# Editing a minibinder against a Mytilus beta-propeller protein

The target is the prolow-density lipoprotein receptor-related protein 1-like beta-propeller domain-containing protein from Mytilus.

Target sequence (possibly a single domain): MNYLFYSLGLQNKLIYSTKNTIKEIDLRSGSISVLLANLGSDIYSLDCDYTNGYIYFPRHNLDVISRFRYPADKPYTVNNVTTAAQPISLVIDPLYENVYWTELYTGKICRCNLKGLDKACILQDDRLYAITLDHRNRWLYYSTFGTTRKIRRVRLNGSEKQTIIDSVEVTGLGIDTNRQLLYYMIHDKGELKSSSLNGTNIIDVFSTNKNQTSIGIYVYDSNIYCTNGLQLLKVTSSQAATAYVIHADTEQTLGVLLYDEMGRYKPNWPFQNLKNYG

Starting binder sequence: DSDDDRRRRSKRRRHRVFDRLFNLYLRRLREISERSSSSSDRERKRDKLNESFDKQFDALKDANENSSDDGFFKVAEKALDNLVDAYDKIMKS

Co-folded model of the target and the binder:
């Protein structure tokens, strides 16, 4: 199966954001192109709806969730999906075709469908930042800042709130579905850690330069893609984890997403989740 | 429309204050981690900074909902100054 799509020339892309700009790196050639510029907002998070061919992103400073068709021919067109109060991070649930996001201003996790309808807020907590989805087990993981400073998880309807890891300020979260691991980025030292999905068995994976801001992570195929200062890093999830600099930008890197052109053929997704959703 | 444009400019100016406060807070968290001698000392200092941040963020949120631009930006200046002052006191302790 995968060999057929390699023969058809499909390639992986790294999509990342800076202050006002979304860019694309072709990981095989190293070519970089600007997809969108002058967005009027910092972009802290990106996620993909493979089924309908859109990338979603929060425009924190403009109080909207936006999207653009991807892949597409230039020029790319930005459309607003719904309003949001200082949105920071988002994640797509392709099984039920919803987008979930964190709001710094309200302290809420909210959602709408991928067309921007049926908006609802499922949870109120404190100073929310990062969010990710355990697609297999159907949990939202999120981080809080301020006095609550934790990683917590909830069901997609906001029930069953649990503290997973205490006393951490976390800017990035990701799930390795195949290995059933949670990855998280601690802001104050740029430390990347892993744990079991319930927060046990914490392992130090990698430590970045403490004078740099580490924001986004994206987990794909047991690799972790990170933003760190001006850099984009690829971190292998081996016992002796190493980090490779993919690219150094001229501006701070913020959000990151690995786009796999073969994403529709990922094993057990979404069919495994359809059987277990309830 | 000029009224809608003025409201959008005001909203963006106010959002920049929230961004400044949050970025100052994140920077001070990093500095505590760099300068603290023990794990317990670090956690105590971070707790105090987190308390100050929550107080200032809540003050800005209240002003954003209930004040004119002039009132909001007076609260904003005080909130930023209060966070700096709290950090300075924390690092002396």
């Amino acid at each position: 199966m995968n060999y057929l799509f390699y023969s058809l020339g499909l390639q992986n892309k790294l999509i990342y954001s800076t202050k006002n700009t979304i860019k694309e790196i072709d990981l095989r050639s190293g070519s970089i192109s600007v997809l969108l510029a002058n967005l009027g907002s910092d972009i802290y998070s990106l996620d993909c709806d493979y089924t309908n061919g859109y990338i979603y992103f929060p425009r924190h400073n403009l109080d909207v969730i936006s999207r653009f068709r991807y892949p597409a021919d230039k020029p790319y067109t930005v459309n607003n999906v719904t309003t949001a109060a200082q949105p920071i991070s988002l994640v797509i649930d392709p099984l039920y075709e919803n987008v979930y996001w964190t709001e710094l201003y309200t302290g809420k996790i909210c959602r709408c469908n991928l067309k921007g309808l049926d908006k609802a807020c499922i949870l109120q907590d404190d100073r929310l930042y990062a969010i990710t989805l355990d697609h297999r087990n159907r949990w939202l993981y999120y981080s809080t800042f301020g006095t609550t400073r934790k990683i917590r998880r909830v069901r997609l309807n906001g029930s069953e709130k649990q503290t997973i890891i205490d006393s951490v300020e976390v800017t990035g979260l990701g799930i390795d579905t195949n290995r059933q691991l949670l990855y998280y980025m601690i802001h104050d030292k740029g430390e990347l850690k892993s744990s079991s999905l319930n927060g046990t068995n914490i392992i130090d994976v990698f430590s970045t330069n403490k004078n740099q801001t580490s924001i986004g992570i994206y987990v794909y195929d047991s690799n972790i893609y990170c933003t760190n200062g001006l850099q984009l890093l690829k971190v292998t999830s081996s016992q002796a984890a190493t980090a490779y600099v993919i690219h150094a930008d001229t501006e701070q890197t913020l959000g990151v997403l690995l786009y796999d052109e073969m994403g529709r053929y990922k094993p057990n997704w979404p069919f495994q989740n359809l059987k277990n959703y309830g | 429309d000029s009224d809608d444009d003025r409201r959008r400019r005001s909203k963006r100016r106010r959002h920049r204050v929230f961004d400044r406060l949050f970025n100052l807070y994140l920077r001070r968290l990093r500095e505590i981690s760099e300068r603290s001698s023990s794990s317990s000392d670090r956690e105590r200092k971070r707790d105090k900074l987190n308390e100050s941040f929550d107080k200032q963020f809540d003050a800005l949120k209240d002003a954003n909902e209930n004040s004119s631009d002039d009132g909001f930006f007076k609260v904003a200046e005080k909130a930023l100054d209060n966070l700096v002052d709290a950090y300075d006191k924390i690092m002396k302790s």

All structures and binding effects described here are computational predictions, not measurements.

## Candidate 1

The edit is F to Y at position 22, in the binder's first helix, where phenylalanine rests against target L104, Y129 and F145. The candidate scores far below the starting design, which remains the template. No reliable bound arrangement emerges; this largely hydrophobic patch may not accommodate the added hydroxyl.

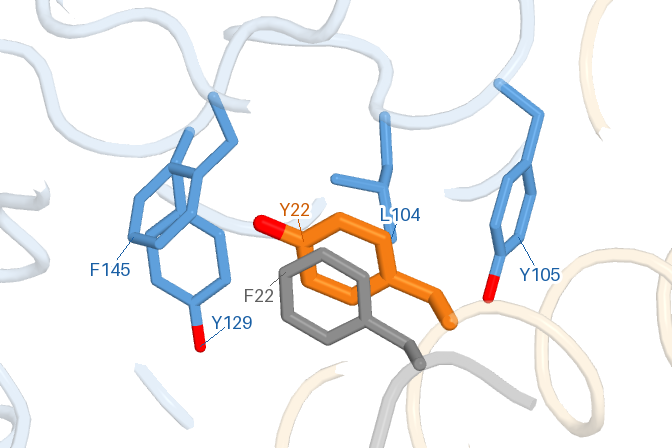
F to Y at position 22, with the old side chain gray, the new one orange, and target L104, Y105, Y129 and F145 blue. Each close-up shows one of several predicted models, with close polar atoms joined by dashes; the description keeps to bonds found in a majority of the models.

## Candidate 2

H to N at position 15 replaces a first-helix histidine that hydrogen-bonds to target D63 and touches Q86. This is predicted to boost binding, and the candidate becomes the template. Asparagine keeps the D63 bond and adds a backbone hydrogen bond with Q86, suggesting that a compact amide fits this polar site better.

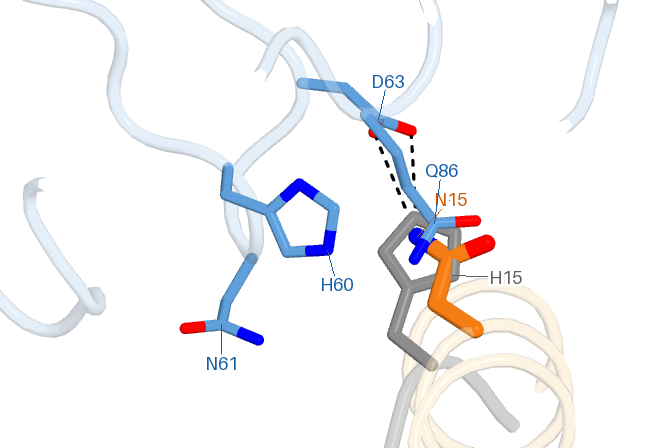
H to N at position 15, beside target H60, N61, D63 and Q86.

## Candidate 3

Two second-helix edits come together: R to K at position 46 and N to S at position 50. The arginine forms salt bridges with target E169 and D188 but lies near positive R149; the asparagine touches target G146 and T147 and hydrogen-bonds to E169.

The pair scores above the template, and both edits carry forward. Lysine keeps the E169 bridge, while serine hydrogen-bonds to R149 and the G146 backbone. Reduced repulsion and a closer polar fit may help, but their effects cannot be separated.

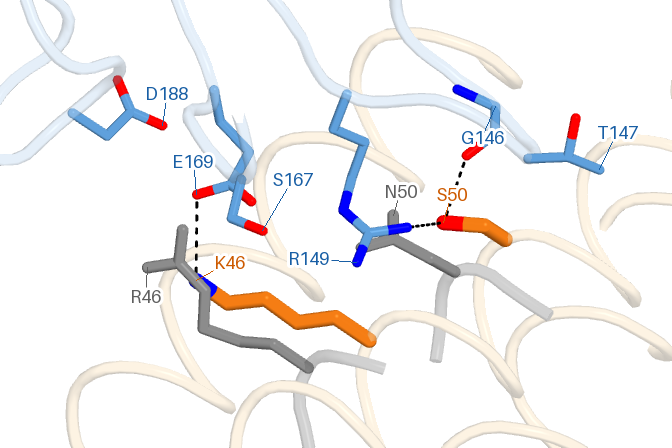
R to K at position 46 and N to S at position 50, near target G146, R149 and E169.

## Candidate 4

E to D at position 34 shortens a side chain that hydrogen-bonds to target N211. Predicted binding hardly changes, so the template stays. Aspartate only grazes N211, suggesting that this bond contributes little.

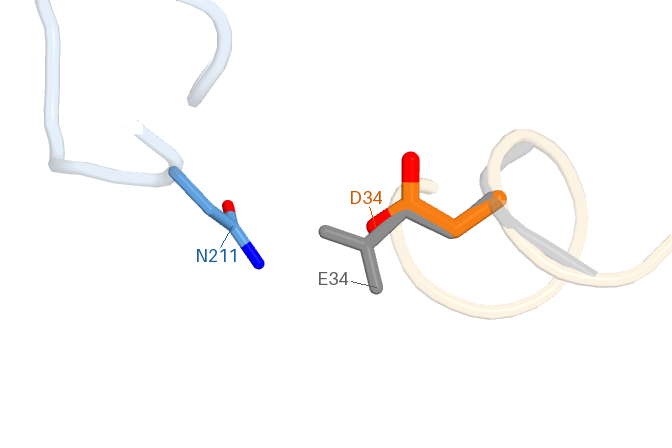
E to D at position 34, beside target N211.

## Candidate 5

K to R at position 11 alters a salt-bridge partner of target D63. The candidate scores about level with the template and is set aside. Arginine makes the same bridge, so either positive side chain appears adequate.

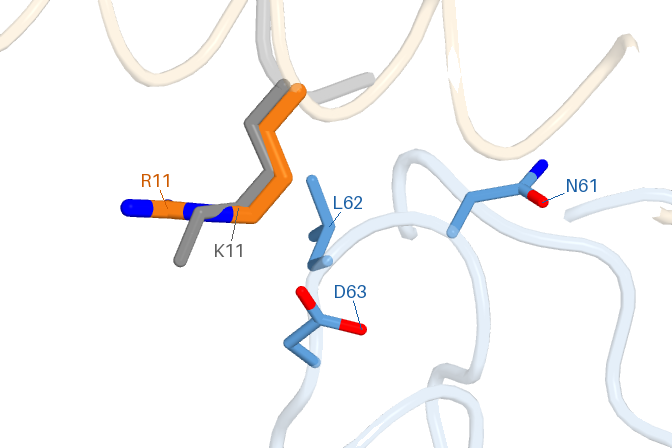
K to R at position 11, near target N61, L62 and D63.

## Candidate 6

R to N at position 27 removes an arginine that only brushes target D188. With predicted binding essentially unchanged, the template stands. Asparagine makes no lasting target contact, and there is probably little here to lose.

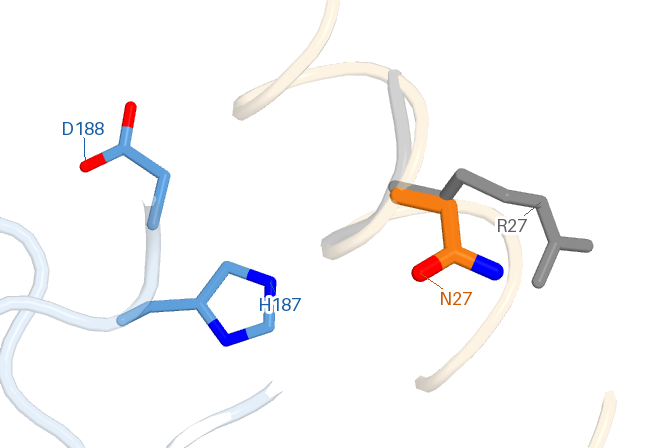
R to N at position 27, near target H187 and D188.

## Candidate 7

N to L at position 64 replaces a second-helix amide that hydrogen-bonds to target Y105. The edit is predicted to diminish binding and is dropped. Leucine cannot make that bond and finds no steady contact instead. Hydrogen bonds around binder N15 and D19 also rearrange, so the cost may extend beyond this position.

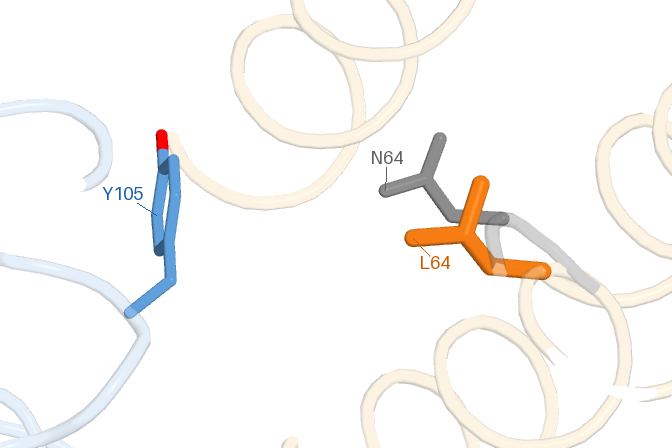
N to L at position 64, beside target Y105.

## Candidate 8

D to N at position 58 neutralizes a salt-bridge partner of target R127. The candidate scores on a par with the template, which is retained. Asparagine hydrogen-bonds to R127, and binder D54 also loses its bridge to that arginine. Neutral polar contact may be enough here.

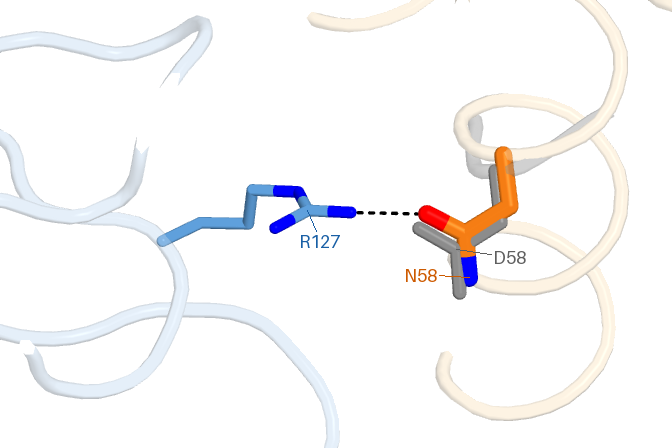
D to N at position 58, beside target R127.

## Candidate 9

S to Y at position 33 enlarges a first-helix residue that scarcely reaches target K189. It scores below the template and is discarded. Tyrosine lies against target D188 and K189, but binder N15 and R30 lose contacts with target H60 and N211, respectively. The bulky ring may nudge the helix out of place.

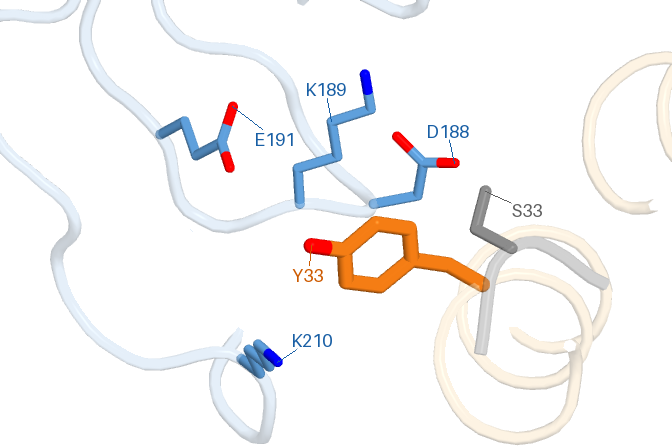
S to Y at position 33, near target D188, K189, E191 and K210.

## Candidate 10

Y to D at position 25 replaces a tyrosine that leans on target F145 and hydrogen-bonds to the G146 backbone. This is predicted to diminish binding sharply, and the template stays. Aspartate forms a salt bridge with target R127, apparently a poor substitute for the ring's packing and the backbone bond.

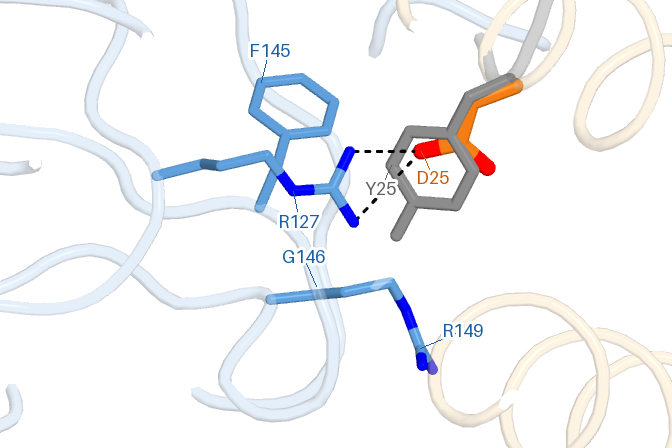
Y to D at position 25, near target R127, F145, G146 and R149.

## Candidate 11

K to R at position 11 returns, alongside R to K at position 30. In the template, position 11 pairs with target D63, and position 30 touches target D188 and N211. Predicted binding is about the same, and neither edit is kept. Both new residues preserve those contacts, as seems reasonable for swaps that conserve charge.

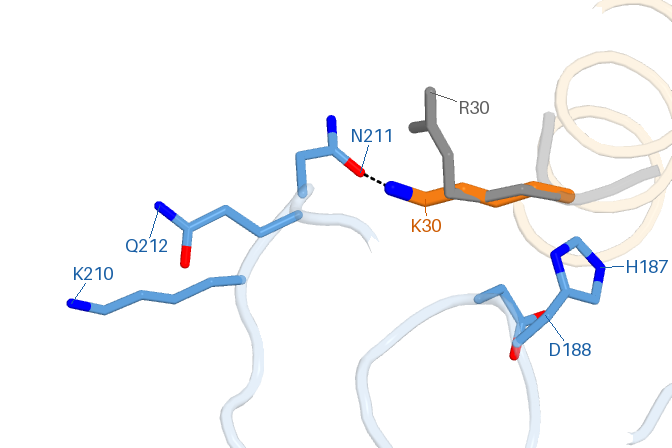
R to K at position 30, near target H187, D188 and N211.

## Candidate 12

F to L at position 22 revisits the ring nestled against target L104, Y129 and F145. The candidate roughly matches the template and is not adopted. Leucine reaches the same residues. Taken with the tyrosine result, this suggests that the patch needs a nonpolar side chain, though not necessarily an aromatic one.

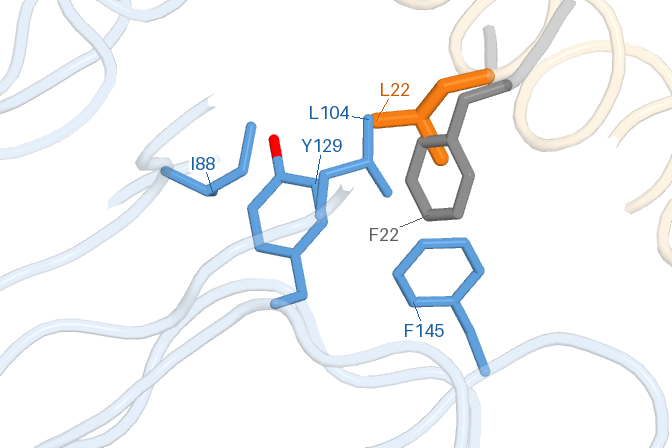
F to L at position 22, among target I88, L104, Y129 and F145.

## Candidate 13

R to K at position 30 is paired with D to Q at position 41. The arginine touches target D188 and N211; the aspartate has no persistent target partner. Together the edits are predicted to diminish binding, and both are dropped.

Lysine keeps D188 but trades N211 for a hydrogen bond to the target K210 backbone, while glutamine stays clear of the target. Binder E34 also loses N211, as it does without penalty in candidate 11. The contacts offer no clear explanation, and neither edit can be blamed alone.

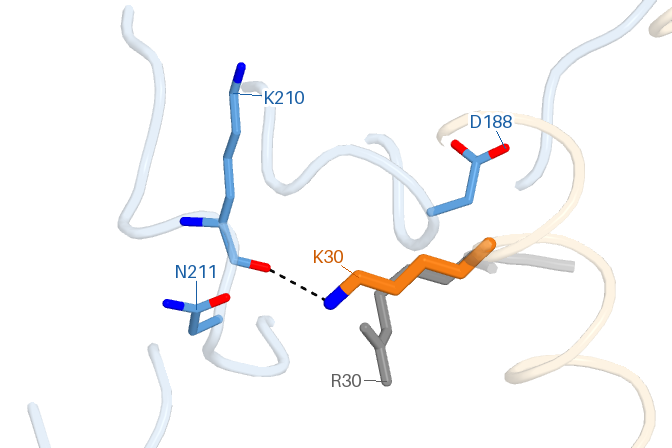
R to K at position 30, near target D188, K210 and N211.

## Candidate 14

D to M at position 1 and D to E at position 3 alter N-terminal residues with no stable target contact. The candidate scores much like the template, which remains. Neither replacement engages the target, the likely reason that little changes.

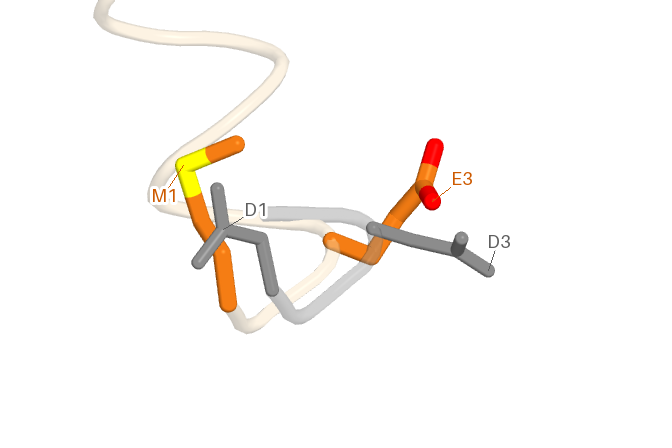
D to M at position 1 and D to E at position 3, with no target residue close enough to draw.

## Candidate 15

D to Y at position 54 replaces a second-helix aspartate that lies near target D126, salt-bridges to R127, touches G146 and hydrogen-bonds to the T147 backbone. The candidate scores far below the template and is rejected. Tyrosine settles against target Y105 and R127, and contacts shift as far away as binder N15. Since candidate 8 tolerates losing the salt bridge, added bulk and the lost hold on the G146–T147 loop are likelier causes.

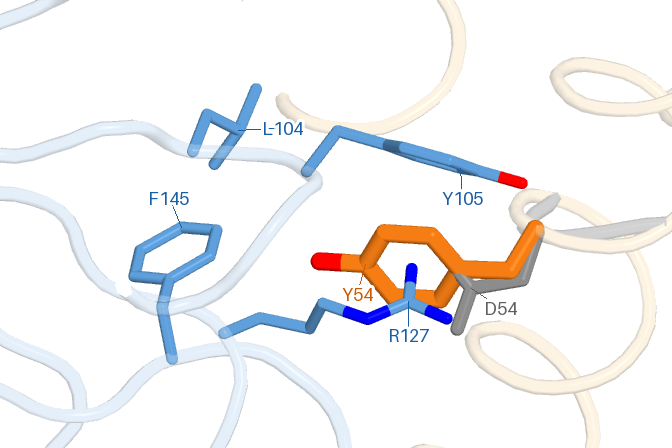
D to Y at position 54, with the old binder overlaid on the new pose, near target L104, Y105, R127 and F145.

## Candidate 16

N to H at position 15 restores the starting residue. The template's asparagine hydrogen-bonds to target D63, Q86 and the backbones of H60 and N61. The reversal is predicted to diminish binding, so asparagine stays. Of those bonds, histidine retains only the one to D63, supporting the idea that the amide fits this polar network better.

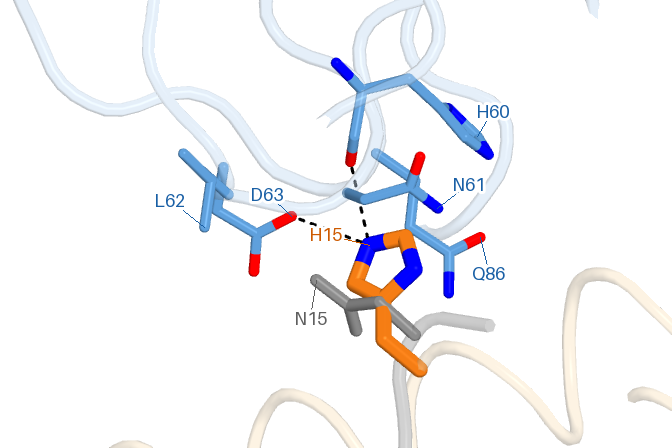
N to H at position 15, beside target H60, N61, D63 and Q86.

## Candidate 17

F to G at position 57 removes a second-helix ring lying against target L104, Y105 and R127. Predicted binding holds roughly steady, and the template is unchanged. Glycine only skims Y105 and R127. Binder F18 and F22 gain backbone hydrogen bonds with target Y105 as binder N64 loses its bond there. This might compensate, but the contacts do not fully explain the tolerance.

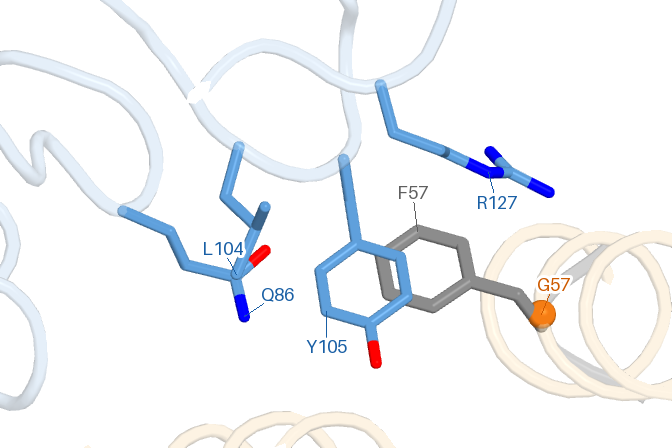
F to G at position 57, near target Q86, L104, Y105 and R127.

## The final design and what the target favors

The best design overall is candidate 3, which scores above the start. It carries H to N at position 15, R to K at position 46 and N to S at position 50.

Final binder sequence: DSDDDRRRRSKRRRNRVFDRLFNLYLRRLREISERSSSSSDRERKKDKLSESFDKQFDALKDANENSSDDGFFKVAEKALDNLVDAYDKIMKS

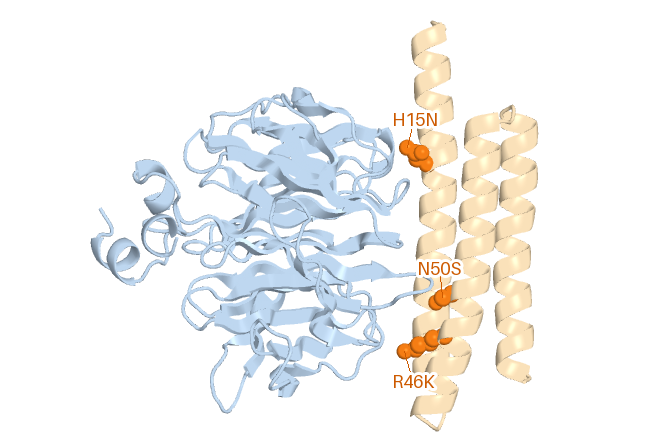
The whole final complex, with the target pale blue, the binder pale orange, and side chains that differ from the start as orange spheres.

On the binder's first helix, the predictions favor nonpolar F or L at position 22 against target L104, Y129 and F145. They also favor tyrosine at 25 against target F145 and G146, and asparagine at 15 in the polar site around target D63 and Q86.

On the second helix, they favor compact, polar aspartate at 54 beside the target's G146–T147 loop and asparagine at 64 beside target Y105. Lysine at 46 and serine at 50 are favored as a pair near target E169 and R149.

Binder positions 11, 27, 34, 57 and 58 and the N-terminus tolerate the edits tried, without predicted gain. The predictions argue against tyrosine at 22, 33 or 54, aspartate at 25, histidine at 15, leucine at 64, and lysine at 30 combined with glutamine at 41.